The target is a bacterial general stress protein.

Target sequence: MENNQRDSSNNSQTEDTHKTLEGKEALEKLKDLATSAENCFFCTSIKTGLPLSVRPMSVLQVDDEGNLWFMSHKQSHKNNEIKSDPFTHLFFQENKNSGFLNVYGISEIVYDQEKIDELWNPLLKTWFQGGKDDLEISLIKVEPTHIHYWDTKHGELVAFIKMAASVVSGKTMDDSVEGDLDI

Starting minibinder sequence: DNSFYDYLLAKKFEKMLKKFEKFPESVEKSEDGDGDEEDAEEFLKEFRKMFKKVMKEMIKQEKQELQEEKQ

Structure prediction before any mutation:
Amino acid sequence: MENNQRDSSNNSQTEDTHKTLEGKEALEKLKDLATSAENCFFCTSIKTGLPLSVRPMSVLQVDDEGNLWFMSHKQSHKNNEIKSDPFTHLFFQENKNSGFLNVYGISEIVYDQEKIDELWNPLLKTWFQGGKDDLEISLIKVEPTHIHYWDTKHGELVAFIKMAASVVSGKTMDDSVEGDLDI
Amino acid sequence: DNSFYDYLLAKKFEKMLKKFEKFPESVEKSEDGDGDEEDAEEFLKEFRKMFKKVMKEMIKQEKQELQEEKQ
Repeated sequence: MENNQRDSSNNSQTEDTHKTLEGKEALEKLKDLATSAENCFFCTSIKTGLPLSVRPMSVLQVDDEGNLWFMSHKQSHKNNEIKSDPFTHLFFQENKNSGFLNVYGISEIVYDQEKIDELWNPLLKTWFQGGKDDLEISLIKVEPTHIHYWDTKHGELVAFIKMAASVVSGKTMDDSVEGDLDI
Repeated sequence: DNSFYDYLLAKKFEKMLKKFEKFPESVEKSEDGDGDEEDAEEFLKEFRKMFKKVMKEMIKQEKQELQEEKQ
């Protein structure tokens, strides 16, 4: 009986629980979100020094280049904000797993009827009562520059919350706003 | 379309995040094993529920704003 004990592969799995997603892994995670679609918190006015704005947005598609597509009213405040400051933060909660996703990217307002027709589904009529030909339709294309996945199985939830809070409060909202608008 | 409204939504989102930023400290100060796996799962469940609740409330409010603008 040989106790050939040279199995020295112990403890080779030291890994960080926090991951920046890159390349193919990032694309697959984004597409998974789109196929199980819930809304994201869509944050604008990131670098202007103006107070940050947030609203819910539904991702309609993640294309083969990794861009995220949304539909928005042409004259909305968020469209004007994007024209002035295209930097955007998106915060997603994963439906299938317990993780969270942050996408930092650059947004562009797009007017393209062929793409609108491709993305259209009947549920959008709640927001665009003229249907796919509604004159108020515009598209928002978000090109990711950084994608971070926060795996809450390994205790990263507090780190995600702190990072998200820092983004939302990182400019003018830190100072005097707590007292004014909490109520 | 009220631009101040999206600003108020940002404050609501921030308030949620800051509320949960403090919960780990409360759990850590509970010394009788409350920082175990069951406490972490309960914290995660509550945050996931609140995240979804805030999202649904914002969506509902935006639908109401859209209807009022069409008057």

All structures and changes in binding described here are the predictions of a computational model, and none was observed in an experiment.

The first trial made the replacement M58V in the binder's second helix, where the methionine lay against the target's F41 and P56. Computed binding went down sharply, and the model could no longer place the binder reliably. Valine is shorter than methionine and branches next to the backbone, so it may have fitted the site poorly or weakened the helix.

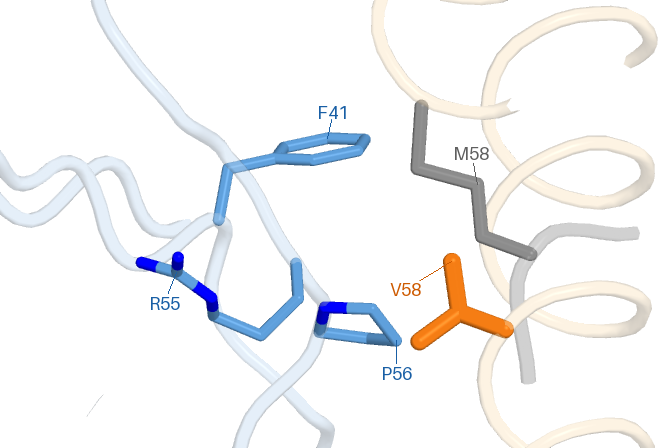
M58V laid onto the earlier pose near target F41, R55 and P56, with the old side chain gray, the new one orange and target residues blue. The close-ups each come from a single predicted structure, whose polar contacts are dashed; the description keeps to bonds found in a majority of the models.

The second trial, again from the starting design, tested A10F in the first helix. The alanine sat against target L52, S53 and V54. This replacement was predicted to destabilize the complex. The phenylalanine kept L52 and V54 and reached V168, but binder D6 lost its salt bridge to target R55, and binder Y7 left target P51. The ring was probably too bulky for a spot where the helix runs close to the target.

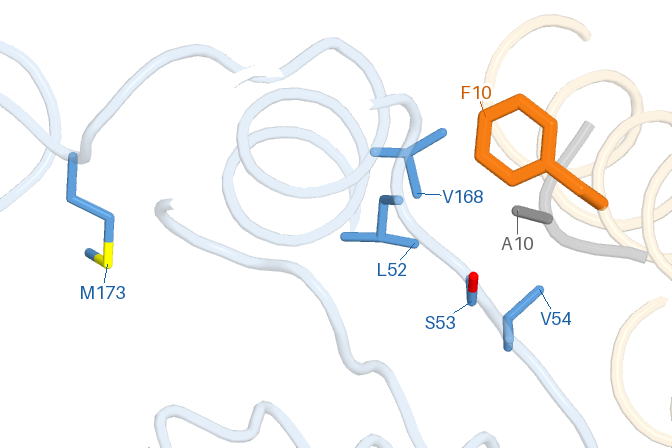
A10F with target L52, S53, V54 and V168.

Next came E14L/L17M/R48Q/F51Y. In the first helix, E14 touched target V168 and S169, and L17 touched I161, A164 and A165. In the second, R48 formed hydrogen bonds with target Q93, E94 and N97, while F51 rested on F41, F92, Q93 and F100. The set was computed to be unfavorable. The binder shifted, bringing L14 to target L52 and M17 to F91. Q48 hydrogen-bonded to target S98, and Y51 to the backbone of F91 and Q93. These bonds apparently did not offset the losses, which included the R55 salt bridge, but no single replacement could be blamed.

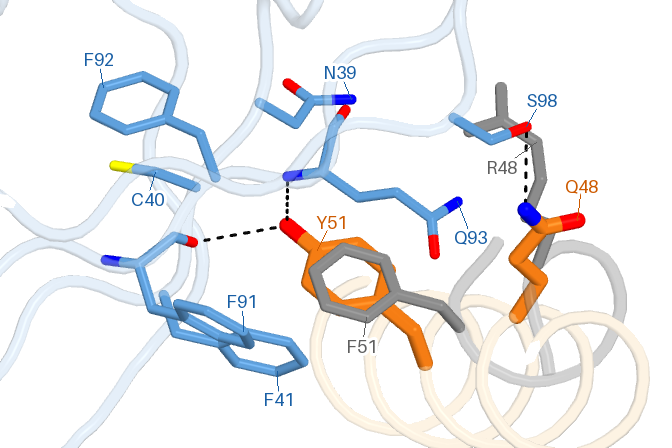
F51Y and R48Q with target F41, F91, F92, Q93 and S98.

D6R reversed the charge of the first-helix aspartate that paired with target R55. Computed binding stayed about the same, and the starting design was retained. The arginine found no lasting partner, and the binder moved so that its F13 gained target C43 and L52 and its M16 gained F41. The new packing may have compensated for the salt bridge, which seemed dispensable here.

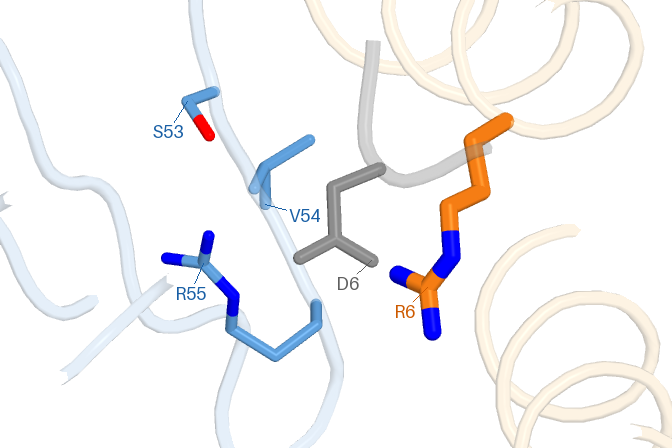
D6R with target S53, V54 and R55.

At the binder's N-terminus, D1E lengthened a residue that only grazed target H77. The replacement was computed to be essentially neutral and was not kept. Glutamate brushed H77 just as lightly, although binder K70, at the far end, lost target Q129. Keeping the same charge at a loosely engaged terminus probably changed little.

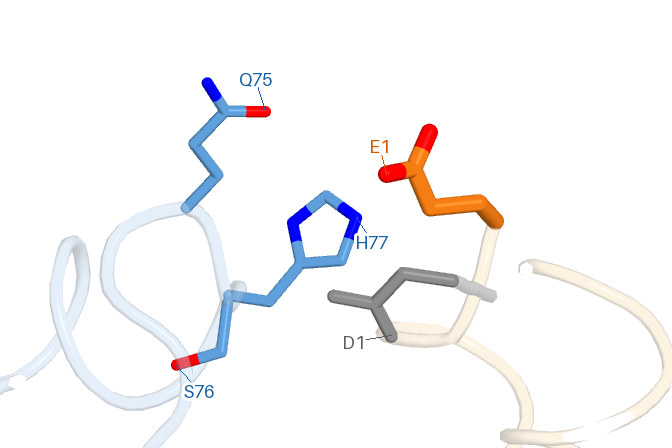
D1E with target Q75, S76 and H77.

The following trial was E62W, at a second-helix glutamate that leaned on target P56 and W127. It was predicted to destabilize the complex severely, and no trustworthy binding arrangement emerged. Tryptophan might seem a natural partner for proline and another tryptophan, but there may have been no room for its rigid double ring.

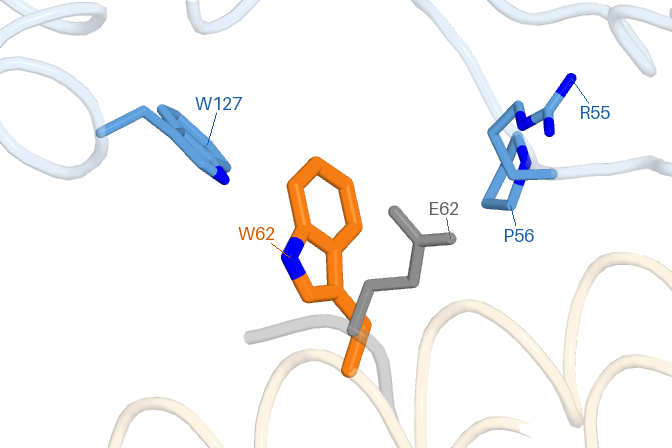
E62W with target R55, P56 and W127.

F51N put a small amide in place of the ring that contacted target F41, F92, Q93 and F100. Computed binding fell steeply. In a shifted pose, the asparagine touched F41 and hydrogen-bonded to Q93, but no longer reached F92 or F100. A hydrogen bond was probably a poor exchange for the broad surface that an aromatic ring buries among phenylalanines.

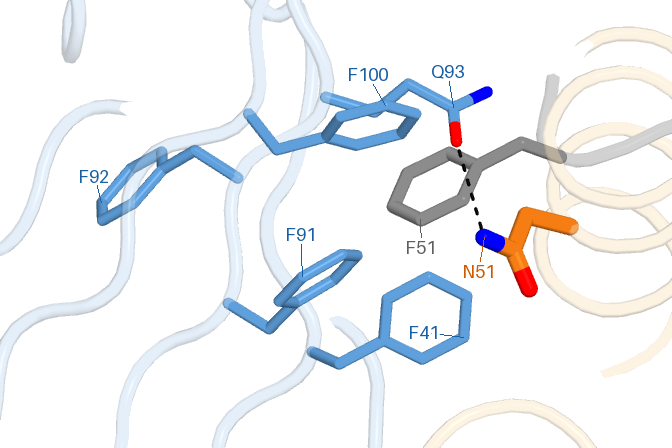
F51N with target F41, F91, F92, Q93 and F100.

F51Y was then tried alone, adding a hydroxyl to the same ring beside target F41, F92, Q93 and F100. This was computed to be unfavorable, though less so than asparagine. The tyrosine gained F91 and hydrogen bonds to the backbone of F91 and Q93, but gave up F100. The binder also moved, and its D6 and L9 lost target R55. Accommodating the hydroxyl may have required a position that did not suit the rest of this sequence.

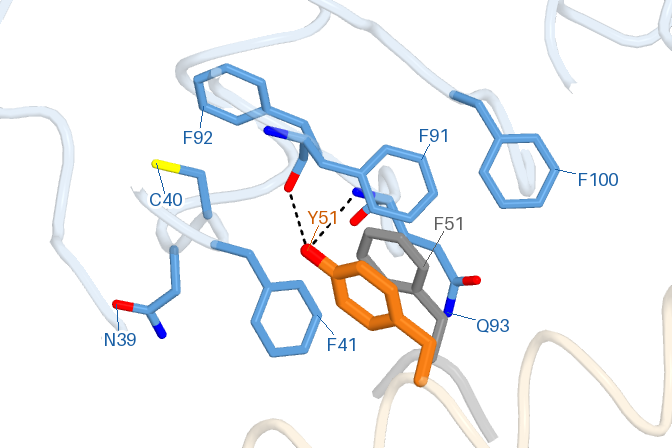
F51Y with target F41, F91, F92, Q93 and F100.

Y7F/E21R/M58P/K63Q altered both helices. Binder Y7 had touched target P51, E21 had touched K162, M58 had touched F41 and P56, and K63 had touched W127. Together the replacements were predicted to be strongly destabilizing, leaving the binder's position uncertain. Proline is a plausible suspect because it interrupts a helix's backbone hydrogen bonds, but its effect was not isolated.

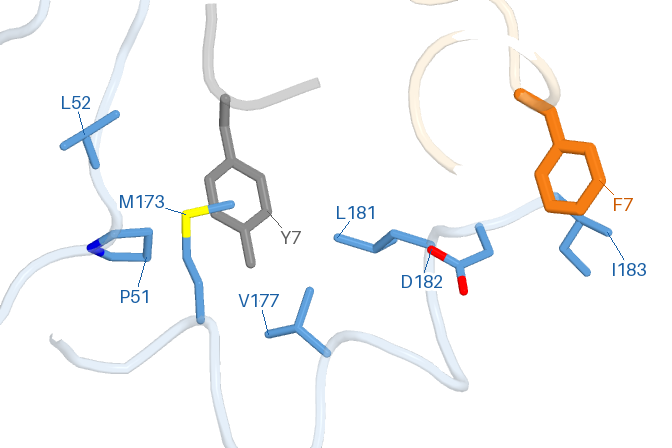
Y7F laid onto the earlier pose near target P51 and L52.

Another trial combined D1L/L44N/F47V/E62Y. Binder D1 skimmed target H77, L44 met T152 and L157, F47 lay among F100, L157, F160 and I161, and E62 met P56 and W127. Computed binding dropped a long way, and the model settled on no credible complex. Less hydrophobic surface at binder positions 44 and 47, or another large ring at 62, could each have contributed.

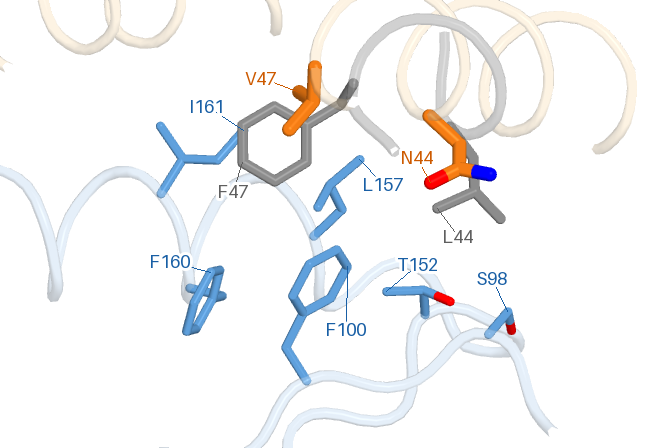
F47V and L44N laid onto the earlier pose near target F100, T152, L157, F160 and I161.

K18F replaced a first-helix lysine that made only glancing contact with target S169. The model predicted a less stable complex. The phenylalanine reached target A165, while binder E14 lost S169. This modest exchange does not clearly explain the result, though a ring at the interface's edge may have remained largely exposed to water.

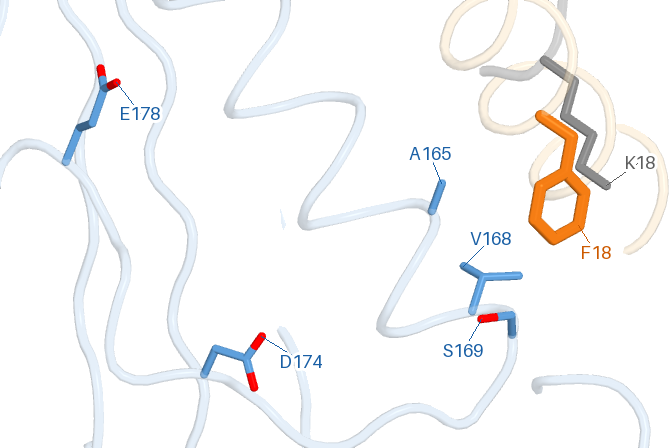
K18F with target A165, V168 and S169.

F13R concerned a first-helix ring surrounded by target F41, V54, F91 and V168. It was computed to be highly unfavorable, and no dependable docking was found. All four neighbors are nonpolar, so arginine would probably have had to bury its charge with nothing to balance it.

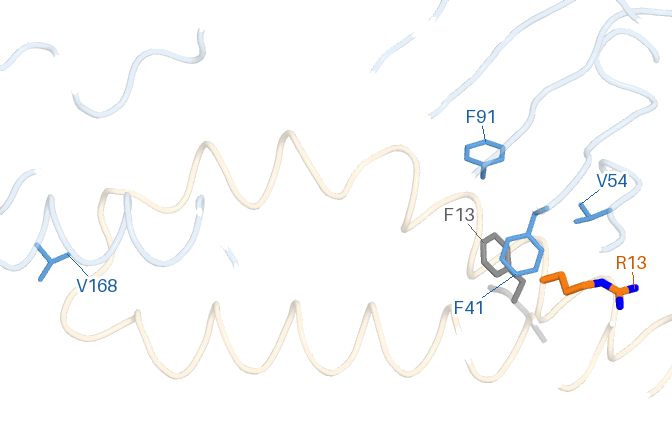
F13R laid among target F41, V54, F91 and V168.

In L17M/E21K/L66I/K70A, binder L17 had contacted target I161, A164 and A165, and E21 had contacted K162. Near the binder's C-terminus, L66 lay on target H73 and W127, and K70 on Q129. Computed binding went down. The binder repositioned, with M17 on target F91, K21 without a stable partner, I66 holding only W127 and A70 scarcely reaching Q129. Thinner packing or repulsion between binder K21 and target K162 may have mattered, but the trial could not separate them.

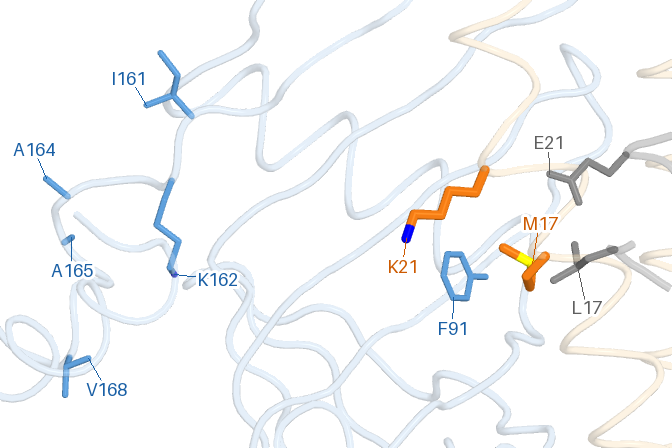
L17M and E21K with target F91, I161, K162, A164 and A165.

F47L exchanged the second-helix ring that touched target F100, L157, F160 and I161 for an aliphatic side chain. This was predicted to destabilize the complex. The pose changed, and leucine retained only F100 of those partners. Hydrophobicity alone seemed insufficient here, perhaps because phenylalanine's size and shape fitted the site better.

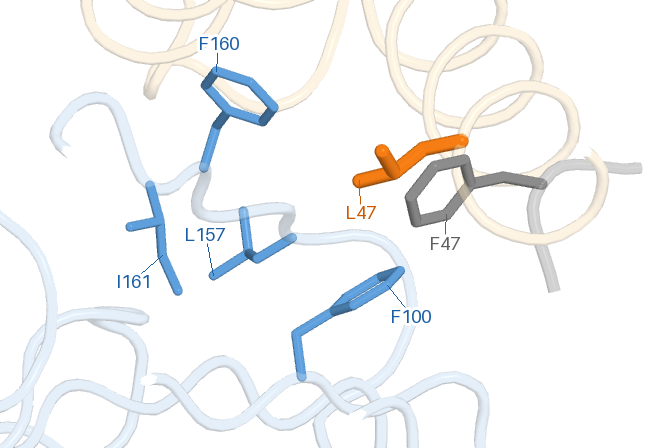
F47L with target F100, L157, F160 and I161.

The starting design was still the best design so far when L17K/F43L/F51L/E62K was tried. Binder L17 and F43 shared target I161, with L17 also on A164 and A165 and F43 on L157. Binder F51 sat in the cluster around target F41 and F100, and E62 lay against P56 and W127. The combination was computed to be very unfavorable and gave no convincing bound structure. It removed two rings, put a charge on a nonpolar patch and reversed another charge, any of which might have been costly.

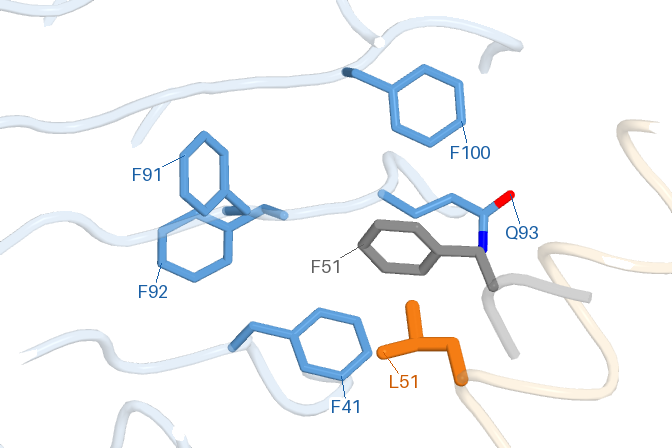
F51L laid onto the earlier pose near target F41, F91, F92, Q93 and F100.

K70L changed the second-to-last binder residue, a lysine that rested on target Q129. Computed binding went up, and this variant became the best design so far. The leucine made no persistent contact with the target, so the contacts do not explain the gain. An indirect effect on the end of the helix is one possibility.

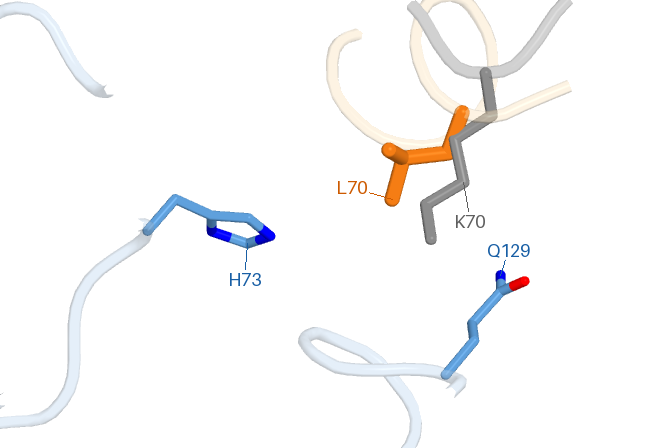
K70L with target H73 and Q129.

P24V/F51Y/M58A/I59W was made on top of K70L. In that design, binder P24 had no regular target partner, and F51 touched F41, F92, Q93 and F100. Binder M58 touched target F41 and P56, and I59 touched N39, P56 and W127. The set was predicted to stabilize the complex, and all four replacements were carried forward.

The binder settled into a new position, with V24 against target W150 and Y51 hydrogen-bonded to the backbone of F91 and Q93. Binder A58 kept target P56, while W59 retained the isoleucine's partners, added M57 and hydrogen-bonded to N39. The first helix gained contacts with target F41 and V54 and gave up some with A164 and V168. Alanine, small and helix-friendly unlike valine, may have let the helix sit closer. Since F51Y alone had lowered computed binding, its effect probably depended on the accompanying changes, and none can be credited individually.

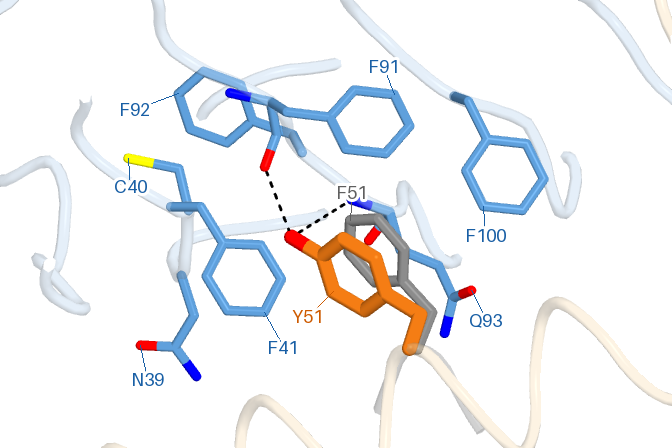
F51Y with target N39, F41, F91, F92, Q93 and F100.

F47Y was tested on this new best design so far, in which the phenylalanine lay against target F91 and F100. It was computed to be unfavorable and was dropped. The tyrosine kept only F100. Binder L44 gained target F100 and W150, but binder F13, M16 and F20 lost H89, F41 and F91, respectively. The hydroxyl found no hydrogen-bond partner on the target and probably disturbed the packing shared by the two helices.

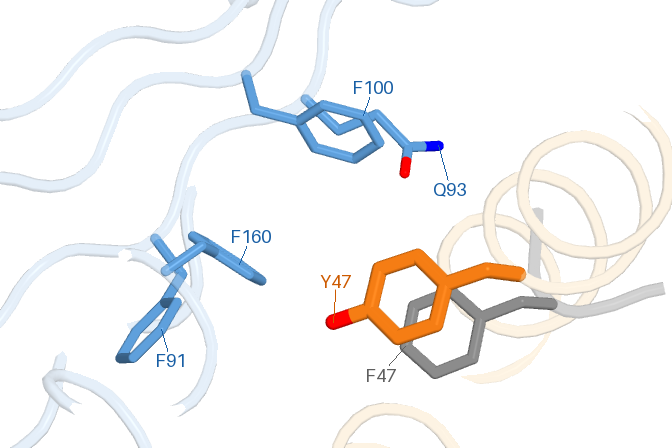
F47Y with target F91, Q93, F100 and F160.

The best design overall was therefore P24V/F51Y/M58A/I59W/K70L. Its predicted binding was far better than that of the starting design, and its interface was modelled with confidence.

Final sequence: DNSFYDYLLAKKFEKMLKKFEKFVESVEKSEDGDGDEEDAEEFLKEFRKMYKKVMKEAWKQEKQELQEELQ

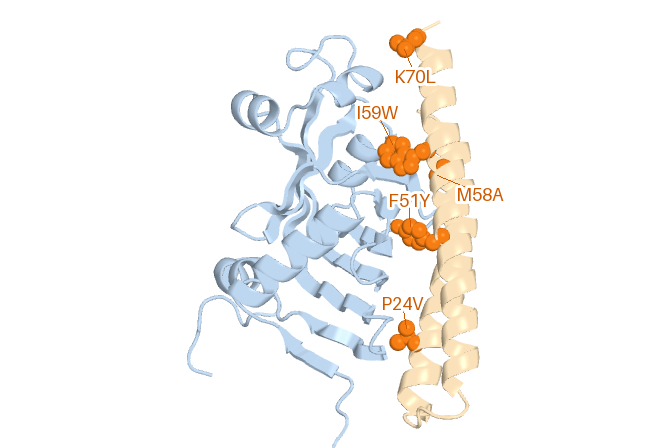
The final complex, with the target pale blue, the binder pale orange and the side chains that differ from the start as orange spheres.

The predictions favored a binder that covered the target's hydrophobic strand residues F41, V54, F91 and F100 with aromatic rings. Phenylalanine was preferred at binder positions 13 and 47. Position 51 favored a ring too, with tyrosine bonding to the target backbone but improving predicted binding only as part of a combination. That combination also placed valine at 24 against target W150, alanine at 58 against P56, and tryptophan at 59 across N39, M57 and W127.

Where the helices approached the target closely, the model favored keeping alanine at binder position 10 and glutamate at 62 over large rings. At the edges, it tolerated changes at positions 1 and 6 and preferred leucine at 70 for unclear reasons. The predictions argued against a charge at 13, leucine or tyrosine at 47, a small polar residue at 51, valine and probably proline at 58, and an added ring at 18.